A binder for this tautomerase family protein from Alphaproteobacteria faced a mixed surface, where helices, strands and loops set charged and polar side chains beside hydrophobic ones. Burying such a surface strips water from both kinds, and the polar groups need new partners in return. All structures and outcomes described here were computed, and none was measured.

Target sequence: MKRTKDCVFIQITLNAGRSVEQKKQFYAEVAGSLHRRLGVRMEDVFINLVEVPKENWSFGNGDAQYAAP

Starting antibody Fv: VH: QVQLPESGPRLVKPSETLSLTCSVSGESIGSPAPWWTWIRQHPGKGLEWIGNILDETVKYYSPSLKTRLTISIDTSKNQFYLRLNSATAADTAVYYCARFRFRIVGPGDFYFIMDVWGQGTTVTVSS VL: DIVMTQSPLSLPVTPGEPASISCRSSQSLLLDEDEASLDWYLQKPGQSPQLLIYLVSIRFSGVPDRFSGSGSGTYFTLKISRVEAEDVGVYYCMQNLQIPYTFGQGTKVEIK

A model of the two together, with the target as the first chain:
């Protein structure tokens, strides 16, 4: 990590299971979108990916909407 | 409506470079989310993925073509390109460009789909 | 490389009859317990391919509900509940889990 004062740190929560290749495309998608839309340099985009099982989500009402019946 | 017409020479001699252009209309090639794709279809056979490009710095190539292949993009012309060096008869195919689009398919879930295809252009590699 | 194998390669049908196409991958396409990285395309005569179903079972916009997809792991099925004349063409399965992305050989559906 060479430049910290200009860095954009993004922590993204995803469901586990995507392949390494799909994650690489996802990182490129995020960094590329920031570059194209906002002019952020690609090398200044730092992504921490946090993978979770689906039951770790609650989308309101105290429910686990992804949990199996 | 997004359209992806392909263009370029229909006949290429062996050992020459196959060069094609995909002209994107109906959206900016620099739109968020899309990757631009080349795919080919050999005579009487199925489809073969060639490669993807997001921008001039992020590209993925089929390993079998990688040593001969260049995919490039020109956002000012709204075009992306295919160059395949050292063409052989095995490169005879219909060439398609396509949009490989990022989608959120649920909270914490994403996927990529080829949702728009060009009409295809036939390239014959023959002496 | 992940090899995609379709069966049958040719499928003559009578309009109004159901049709079923299978696709097998040489490796698991699972993303998680519920999802796999498997798509279906239709190439109608004289046209380019068009997306039909993605993530095994999700119909793309404008695709009629007579089309359905199912399967998991390494074995997948596309079903047409009642074939119509406009459904003729070549059907391809595709994995986009890892590079190189690969297609099945195609299944030609035609009216007999």
């Amino acid at each position: 990590m060479k430049r910290t004062k200009d860095c954009v740190f993004i922590q993204i929560t995803l469901n586990a299971g995507r392949s390494v290749e799909q994650k690489k495309q996802f990182y490129a998608e995020v960094a590329g979108s920031l570059h194209r839309r906002l002019g952020v340099r690609m090398e200044d985009v730092f992504i921490n990916l946090v993978e979770v099982p689906k039951e770790n989500w609650s989308f309101g009402n105290g429910d686990a909407q992804y949990a199996a019946p | 409506q997004v359209q992806l017409p392909e263009s370029g020479p229909r006949l290429v001699k062996p050992s020459e470079t196959l060069s094609l252009t995909c002209s994107v209309s109906g959206e900016s090639i620099g739109s968020p989310a899309p990757w631009w794709t080349w795919i080919r279809q050999h005579p009487g056979k199925g489809l073969e993925w060639i490669g993807n490009i997001l921008d001039e710095t992020v590209k993925y190539y089929s390993p079998s073509l990688k040593t001969r292949l260049t995919i490039s993009i020109d956002t000012s012309k709204n075009q992306f390109y295919l160059r395949l060096n050292s063409a052989t008869a095995a490169d005879t195919a219909v060439y398609y460009c396509a949009r490989f689009r990022f989608r959120i398919v649920g909270p914490g879930d994403f996927y990529f789909i080829m949702d728009v295809w060009g009409q295809g252009t036939t390239v014959t590699v023959s002496s | 490389d992940i090899v995609m194998t379709q069966s049958p390669l040719s499928l003559p049908v009578t309009p109004g009859e159901p049709a079923s196409i299978s696709c097998r991958s040489s490796q698991s396409l699972l993303l998680d317990e519920d999802e796999a990285s498997l798509d279906w395309y239709l190439q109608k005569p004289g046209q380019s391919p068009q997306l039909l179903i993605y993530l095994v079972s999700i119909r793309f916009s404008g695709v009629p509900d007579r089309f359905s997809g199912s399967g998991s792991g390494t074995y997948f099925t596309l079903k047409i509940s009642r074939v119509e004349a406009e459904d003729v063409g070549v059907y391809y399965c595709m994995q986009n889990l890892q590079i190189p992305y690969t297609f099945g050989q195609g299944t030609k559906v035609e009216i007999k």

Numbering runs sequentially along each chain. Antibody residues are marked VH or VL, and unmarked residues belong to the target. Each trial was compared with the reference, the best design up to that point.

## Trial 1: VL I99F

VL I99, in CDR-L3, lay against E21 and hydrogen-bonded to it through its backbone. With phenylalanine there, the variant was predicted to be a stronger binder and became the reference.

The backbone bond disappeared, but the ring reached both E21 and Q25, and VH N52 gained a hydrogen bond to Q25. The broader side chain probably covered this helix better.

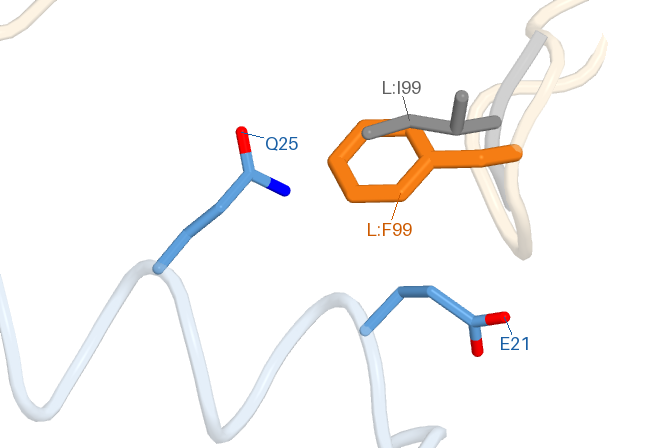
VL I99F beside E21 and Q25, with the old side chain in gray, the new one in orange and target residues in blue. Here and below, any dashes link polar atoms that lie close in one sampled model; the text counts only contacts that most of the models share.

## Trial 2: VH F110D

VH F110, in CDR-H3, rested on L14, R18, Q22 and F26, with a backbone hydrogen bond to R18. Aspartate placed the variant far below the reference in predicted binding.

No reliable bound structure emerged. A short, charged side chain probably could neither cover L14 and F26 nor tolerate burial beside them.

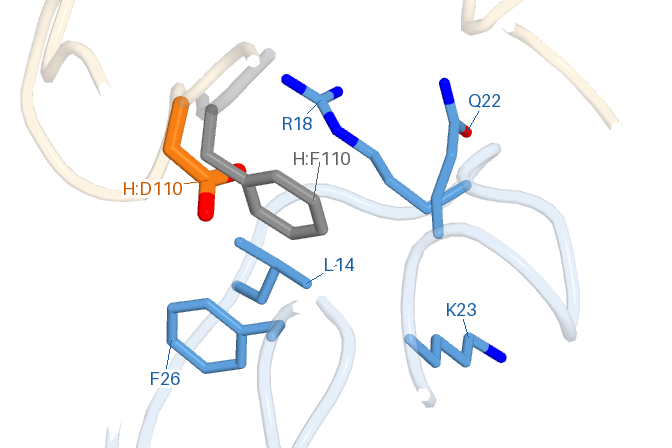
VH F110D with L14, R18, Q22, K23 and F26.

## Trial 3: VH P107L, VL L30Y and VL F99L

VH P107 contacted F59 and Y66, and its backbone bonded to N15 and Y66. VL L30 grazed G17, while VL F99 covered E21 and Q25. With all three substituted, expected affinity fell sharply.

The complex could not be modelled with confidence. Losing the proline's constraint on CDR-H3 or the ring at VL 99 may have mattered, but the effects were inseparable.

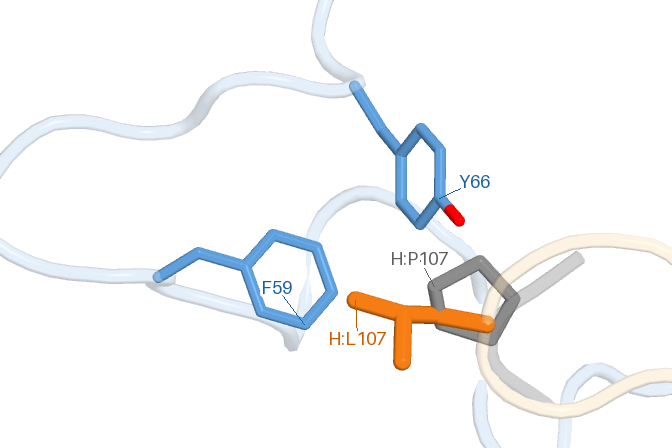
VH P107L with F59 and Y66.

## Trial 4: VH L54F, P107G and G108F

VH L54 touched A28, VH P107 lay on F59 and Y66, and VH G108 shared a backbone-to-backbone hydrogen bond with N15. In this variant, modelled binding was weaker than in the reference.

VH F54 spread to E29, G32 and M42, and VH F108 met W57. However, both loop positions lost their bonds to N15, and VH W35 lost its bond to E29. The added packing apparently did not repay these losses.

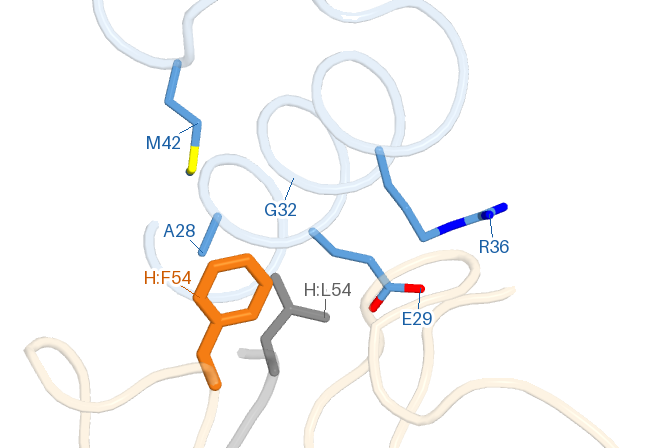
VH L54F with A28, E29, G32, R36 and M42.

## Trial 5: VH G106F and F110D

VH G106 only brushed Y66, whereas VH F110 sat against L14, R18, Q22 and F26. Carrying both substitutions, the predicted complex appeared far less stable than the reference.

Again there was no dependable bound structure. VH F110D had done this alone, so little could be learned about VH G106F.

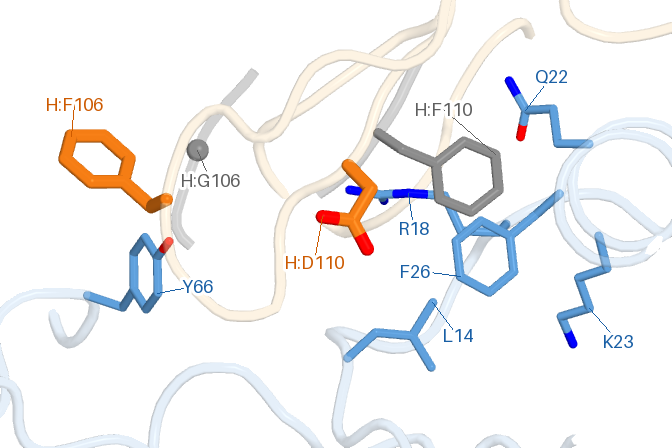
VH F110D and G106F with L14, R18, Q22, K23, F26 and Y66.

## Trial 6: VH Y60R, VH F110Y and VL L31W

VH Y60 leaned on Q25, VH F110 on the patch around L14 and F26, and VL L31 on R18. The triple variant was predicted to be a weaker binder.

VH Y110 kept most of the old contacts and bonded to the Q22 backbone, and VL W31 also reached N15. VH R60 made little contact, and hydrogen bonds from VH G30 to R36 and VH W35 to E29 disappeared. A looser hold on the helix was a plausible cause, though no single substitution could be blamed.

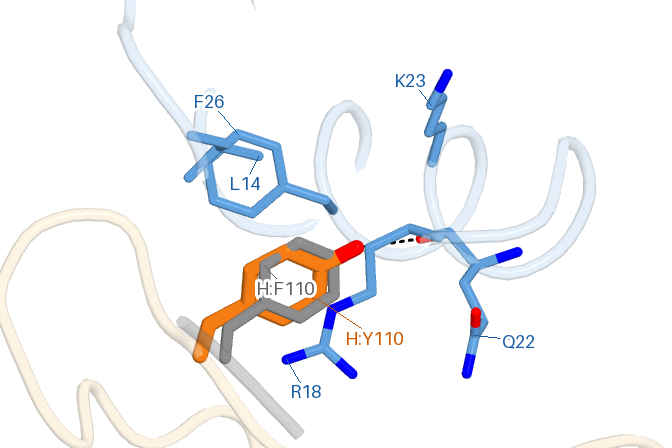
VH F110Y with L14, R18, Q22, K23 and F26.

## Trial 7: VH D55E, VH F110I and VL L97T

VH D55 formed a salt bridge with R36, VH F110 contacted L14, R18, Q22 and F26, and VL L97 lay against S19. The calculation placed this combination below the reference.

VH E55 lost the salt bridge despite keeping the charge. VH I110 still met L14 and F26 but no longer covered R18 or Q22, and VL T97 retained only its backbone bond to S19. Each change gave up some contact, and the losses may have added up.

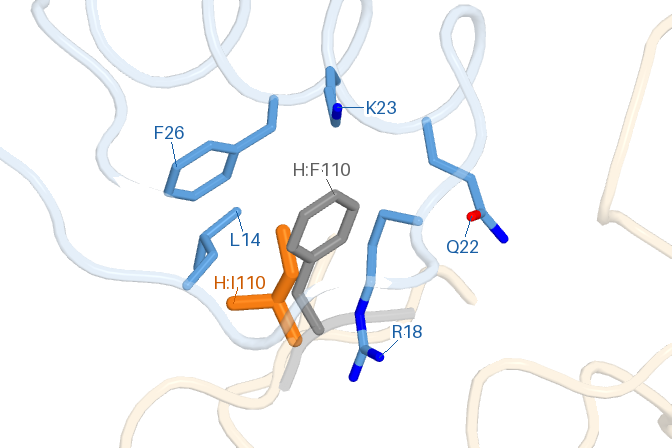
VH F110I with L14, R18, Q22, K23 and F26.

## Trial 8: VH A33P, Y60F and G106R

VH A33 sat at the edge of contact with E29, S33 and R36, VH Y60 touched Q25, and VH G106 skimmed Y66. With these substitutions, expected affinity increased, and all three passed into the reference.

VH P33 settled against E29 and S33, and VH F60 reached K24 as well as Q25. VH R106 lay on Y66, although its positive charge was near that of K54. Closer packing, perhaps with a stiffer CDR-H1, could explain the shared gain.

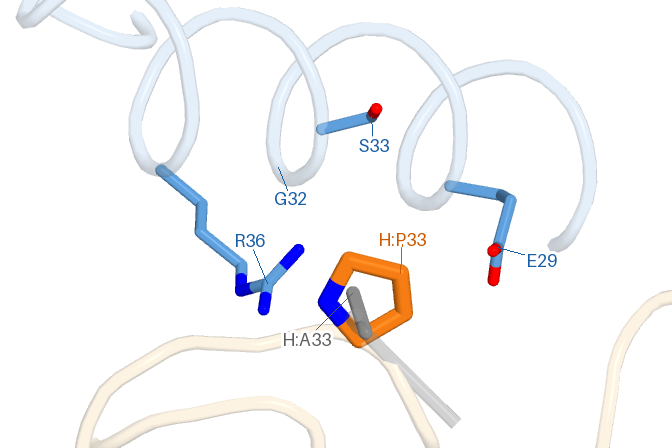
VH A33P with E29, G32, S33 and R36.

## Trial 9: VH G108Q and VL F99Y

VH G108 paired its backbone with that of N15, and VL F99 covered E21 and Q25. In the double variant, predicted binding was much weaker than in the reference.

No trustworthy arrangement was found. Glycine permits backbone angles that other residues resist, so glutamine may have strained the loop, but the new hydroxyl at VL 99 could also have contributed.

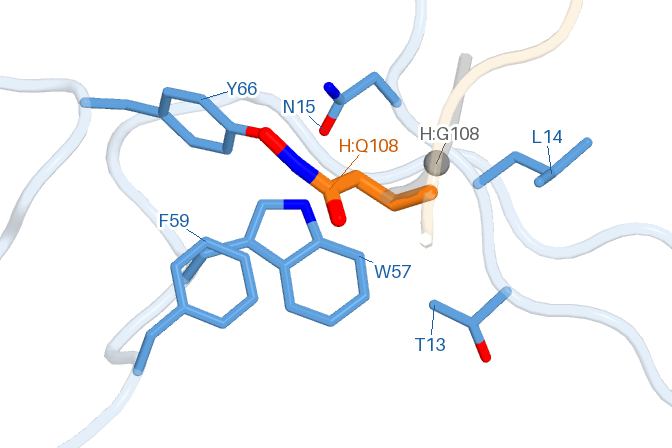
VH G108Q with T13, L14, N15, W57, F59 and Y66.

## Trial 10: VH F102V and VL F99V

VH F102 rested on F26 and E29, and VL F99 on E21 and Q25. Carrying two valines, the modelled complex appeared far less stable.

VH V102 reached only E29 and VL V99 only E21, while VH N52 lost its bond to Q25. Valine was probably too short to span neighbouring helical turns as the rings had.

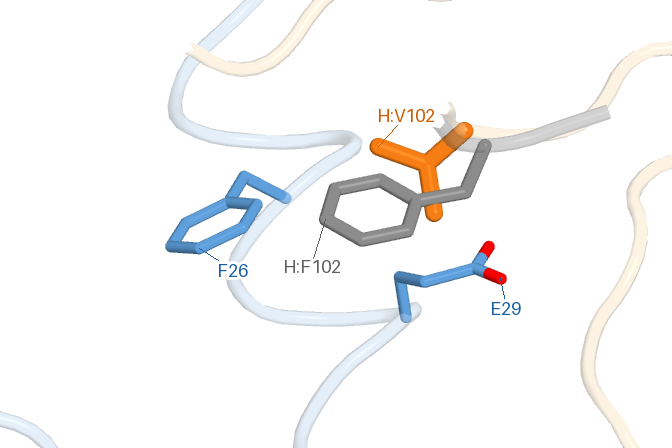
VH F102V with F26 and E29.

## Trial 11: VH S31D, VH F102L and VL F99D

VH S31 touched R36 and bonded to it through its backbone. VH F102 contacted F26 and E29, and VL F99 contacted E21 and Q25. The substituted Fv was predicted to be a much weaker binder.

VH D31 traded R36 for a salt bridge with R37, and VH L102 kept both partners. VL D99 lost the ring's packing and put a negative charge beside E21, a likely liability, although its effect was not isolated.

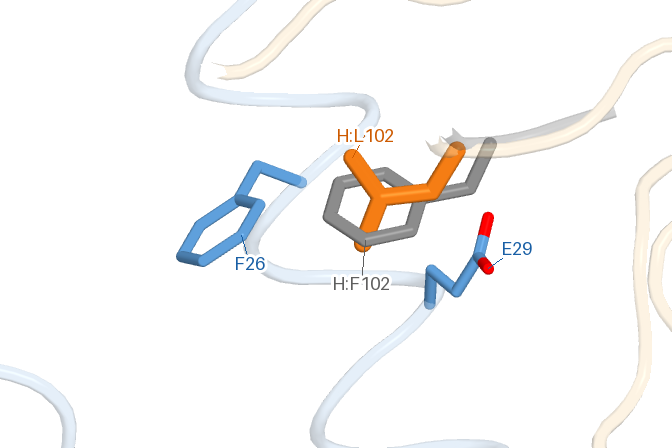
VH F102L with F26 and E29.

## Trial 12: VH G108F

VH G108, with its backbone bond to N15, was now replaced alone. Phenylalanine put predicted binding below that of the reference.

The bond survived, and the ring met L14, W57 and F59. However, VH R106 slipped off Y66 and VH P107 off F59. The side chain seemingly won its contacts by disturbing its neighbours, consistent with a loop that preferred glycine.

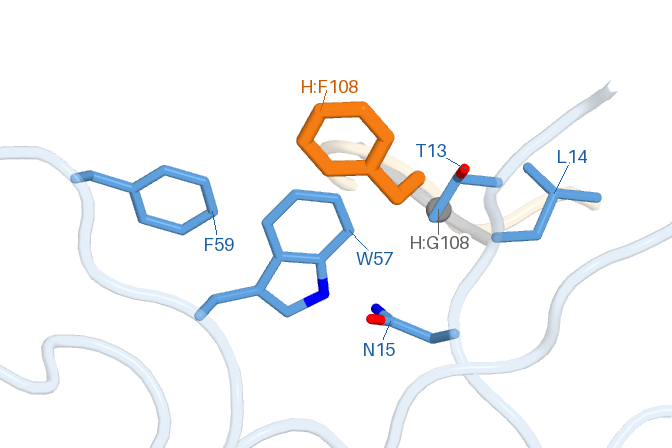
VH G108F with T13, L14, N15, W57 and F59.

## Trial 13: VH D109W

VH D109 hydrogen-bonded to N15 and formed salt bridges with R18 and K54. With tryptophan in its place, expected affinity dropped steeply.

The indole lay against N15, R18 and Y66, but those polar interactions vanished, as did backbone bonds from VH P107 to N15 and VH F110 to R18. The carboxylate had probably both balanced the positive charges and positioned the loop.

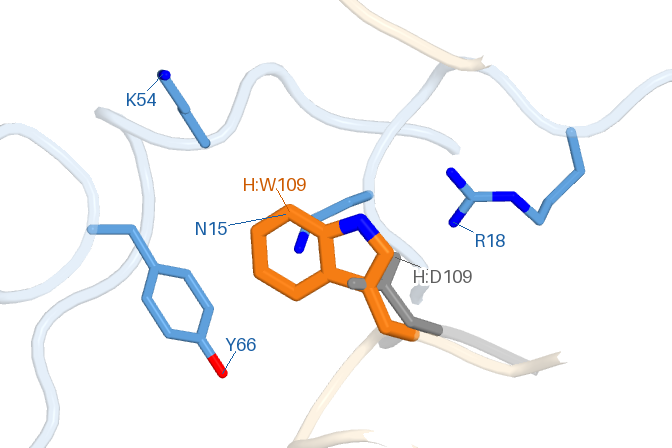
VH D109W with N15, R18, K54 and Y66.

## Trial 14: VH F60Y, VL L30K and VL L97W

VH F60 lay on K24 and Q25, VL L30 grazed G17, and VL L97 touched and bonded to S19. Modelled binding was about as strong in this variant as in the reference, which was retained.

VL W97 extended over G17, R18 and S19, while VL K30 stayed peripheral. VH Y60 drew back from the helix, and VL E35 lost its salt bridge with R18. Gains and losses may have cancelled.

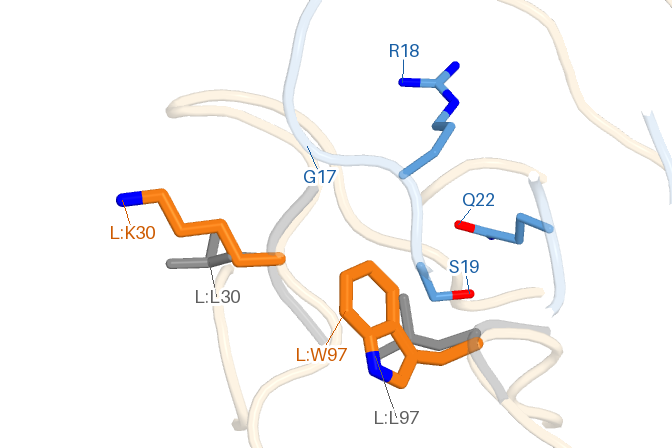
VL L97W and L30K with G17, R18, S19 and Q22.

## Trial 15: VH L54Y, VH F112L and VL S37D

VH L54 touched A28, VH F112 spanned Q25, F26 and E29, and VL S37 hydrogen-bonded to Q22. Carrying these substitutions, the predicted complex appeared far less stable.

VH Y54 added E29 and G32, and VL D37 kept the bond, but VH L112 retained only Q25. Uncovering F26 or burying a new charge could have been costly, though the contacts did not settle why the drop was so large.

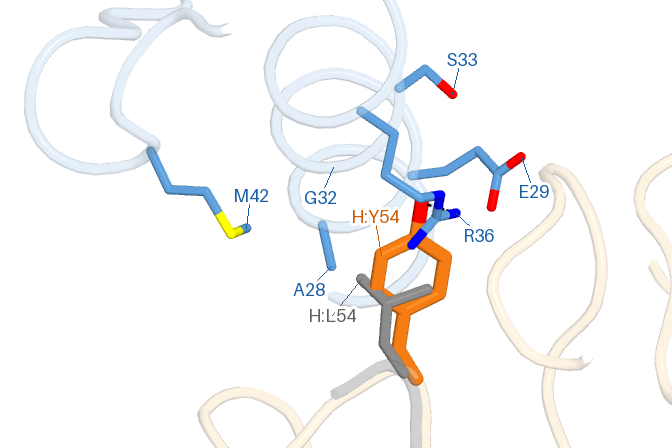
VH L54Y with A28, E29, G32, S33, R36 and M42.

## Trial 16: VH G30W and F100L

VH G30, in CDR-H1, had no persistent target contact, and VH F100 only brushed Q25. The double variant was predicted to be a much stronger binder and became the reference.

VH W30 lay against H35 and R36, partners well suited to an indole through stacking and cation–π attraction. VH L100 remained marginal, and VH P33 lost contact with E29. The tryptophan was the more visible explanation, but neither substitution was tested alone.

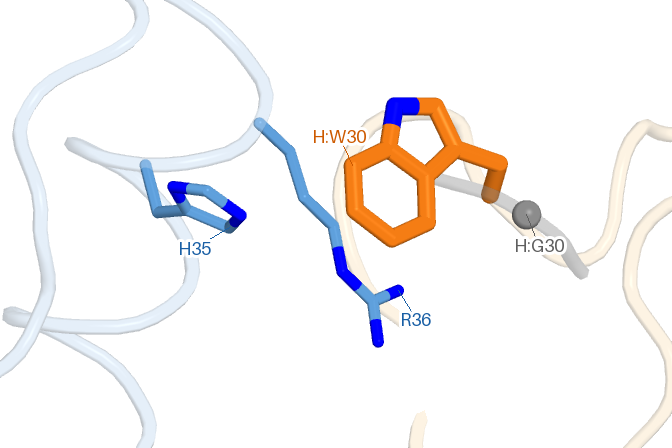
VH G30W with H35 and R36.

## The resulting design

The best design combined VL I99F with VH G30W, A33P, Y60F, F100L and G106R. It was predicted to bind far better than the starting Fv, with a confidently modelled interface.

Final Fv: VH: QVQLPESGPRLVKPSETLSLTCSVSGESIWSPPPWWTWIRQHPGKGLEWIGNILDETVKFYSPSLKTRLTISIDTSKNQFYLRLNSATAADTAVYYCARLRFRIVRPGDFYFIMDVWGQGTTVTVSS VL: DIVMTQSPLSLPVTPGEPASISCRSSQSLLLDEDEASLDWYLQKPGQSPQLLIYLVSIRFSGVPDRFSGSGSGTYFTLKISRVEAEDVGVYYCMQNLQFPYTFGQGTKVEIK

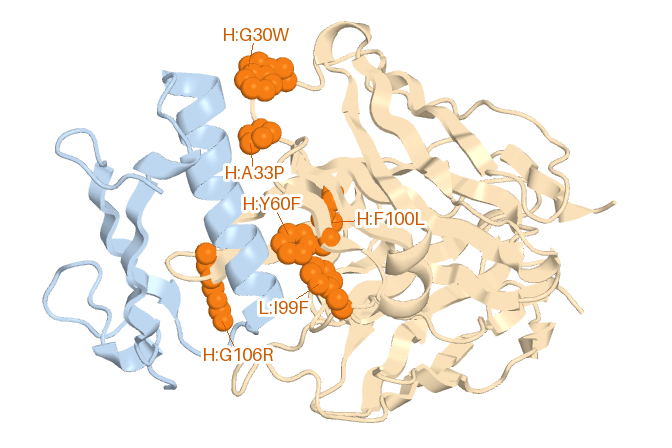
The final complex, with the target in pale blue, the binder in pale orange and side chains that differ from the start as orange spheres.

## What the target wants

The predictions favored a CDR-H3 with aspartate at VH 109 facing R18 and K54, and phenylalanine at VH 110 covering L14 and F26. Glycine at VH 108, beside proline at VH 107, supported backbone bonding to N15.

Along the helix, they favored broad nonpolar side chains, with the clearest evidence for phenylalanine at VL 99, over E21 and Q25. Support for phenylalanines at VH 60, 102 and 112, proline at VH 33 and tryptophan at VH 30 came from combined substitutions and was less direct.

The predictions argued against negative charge at VH 110 or beside E21, shrinking the rings that spanned the helix, and adding bulk at VH 108. Extra packing was a poor exchange when it displaced the salt bridges and hydrogen bonds around N15, R18 and K54.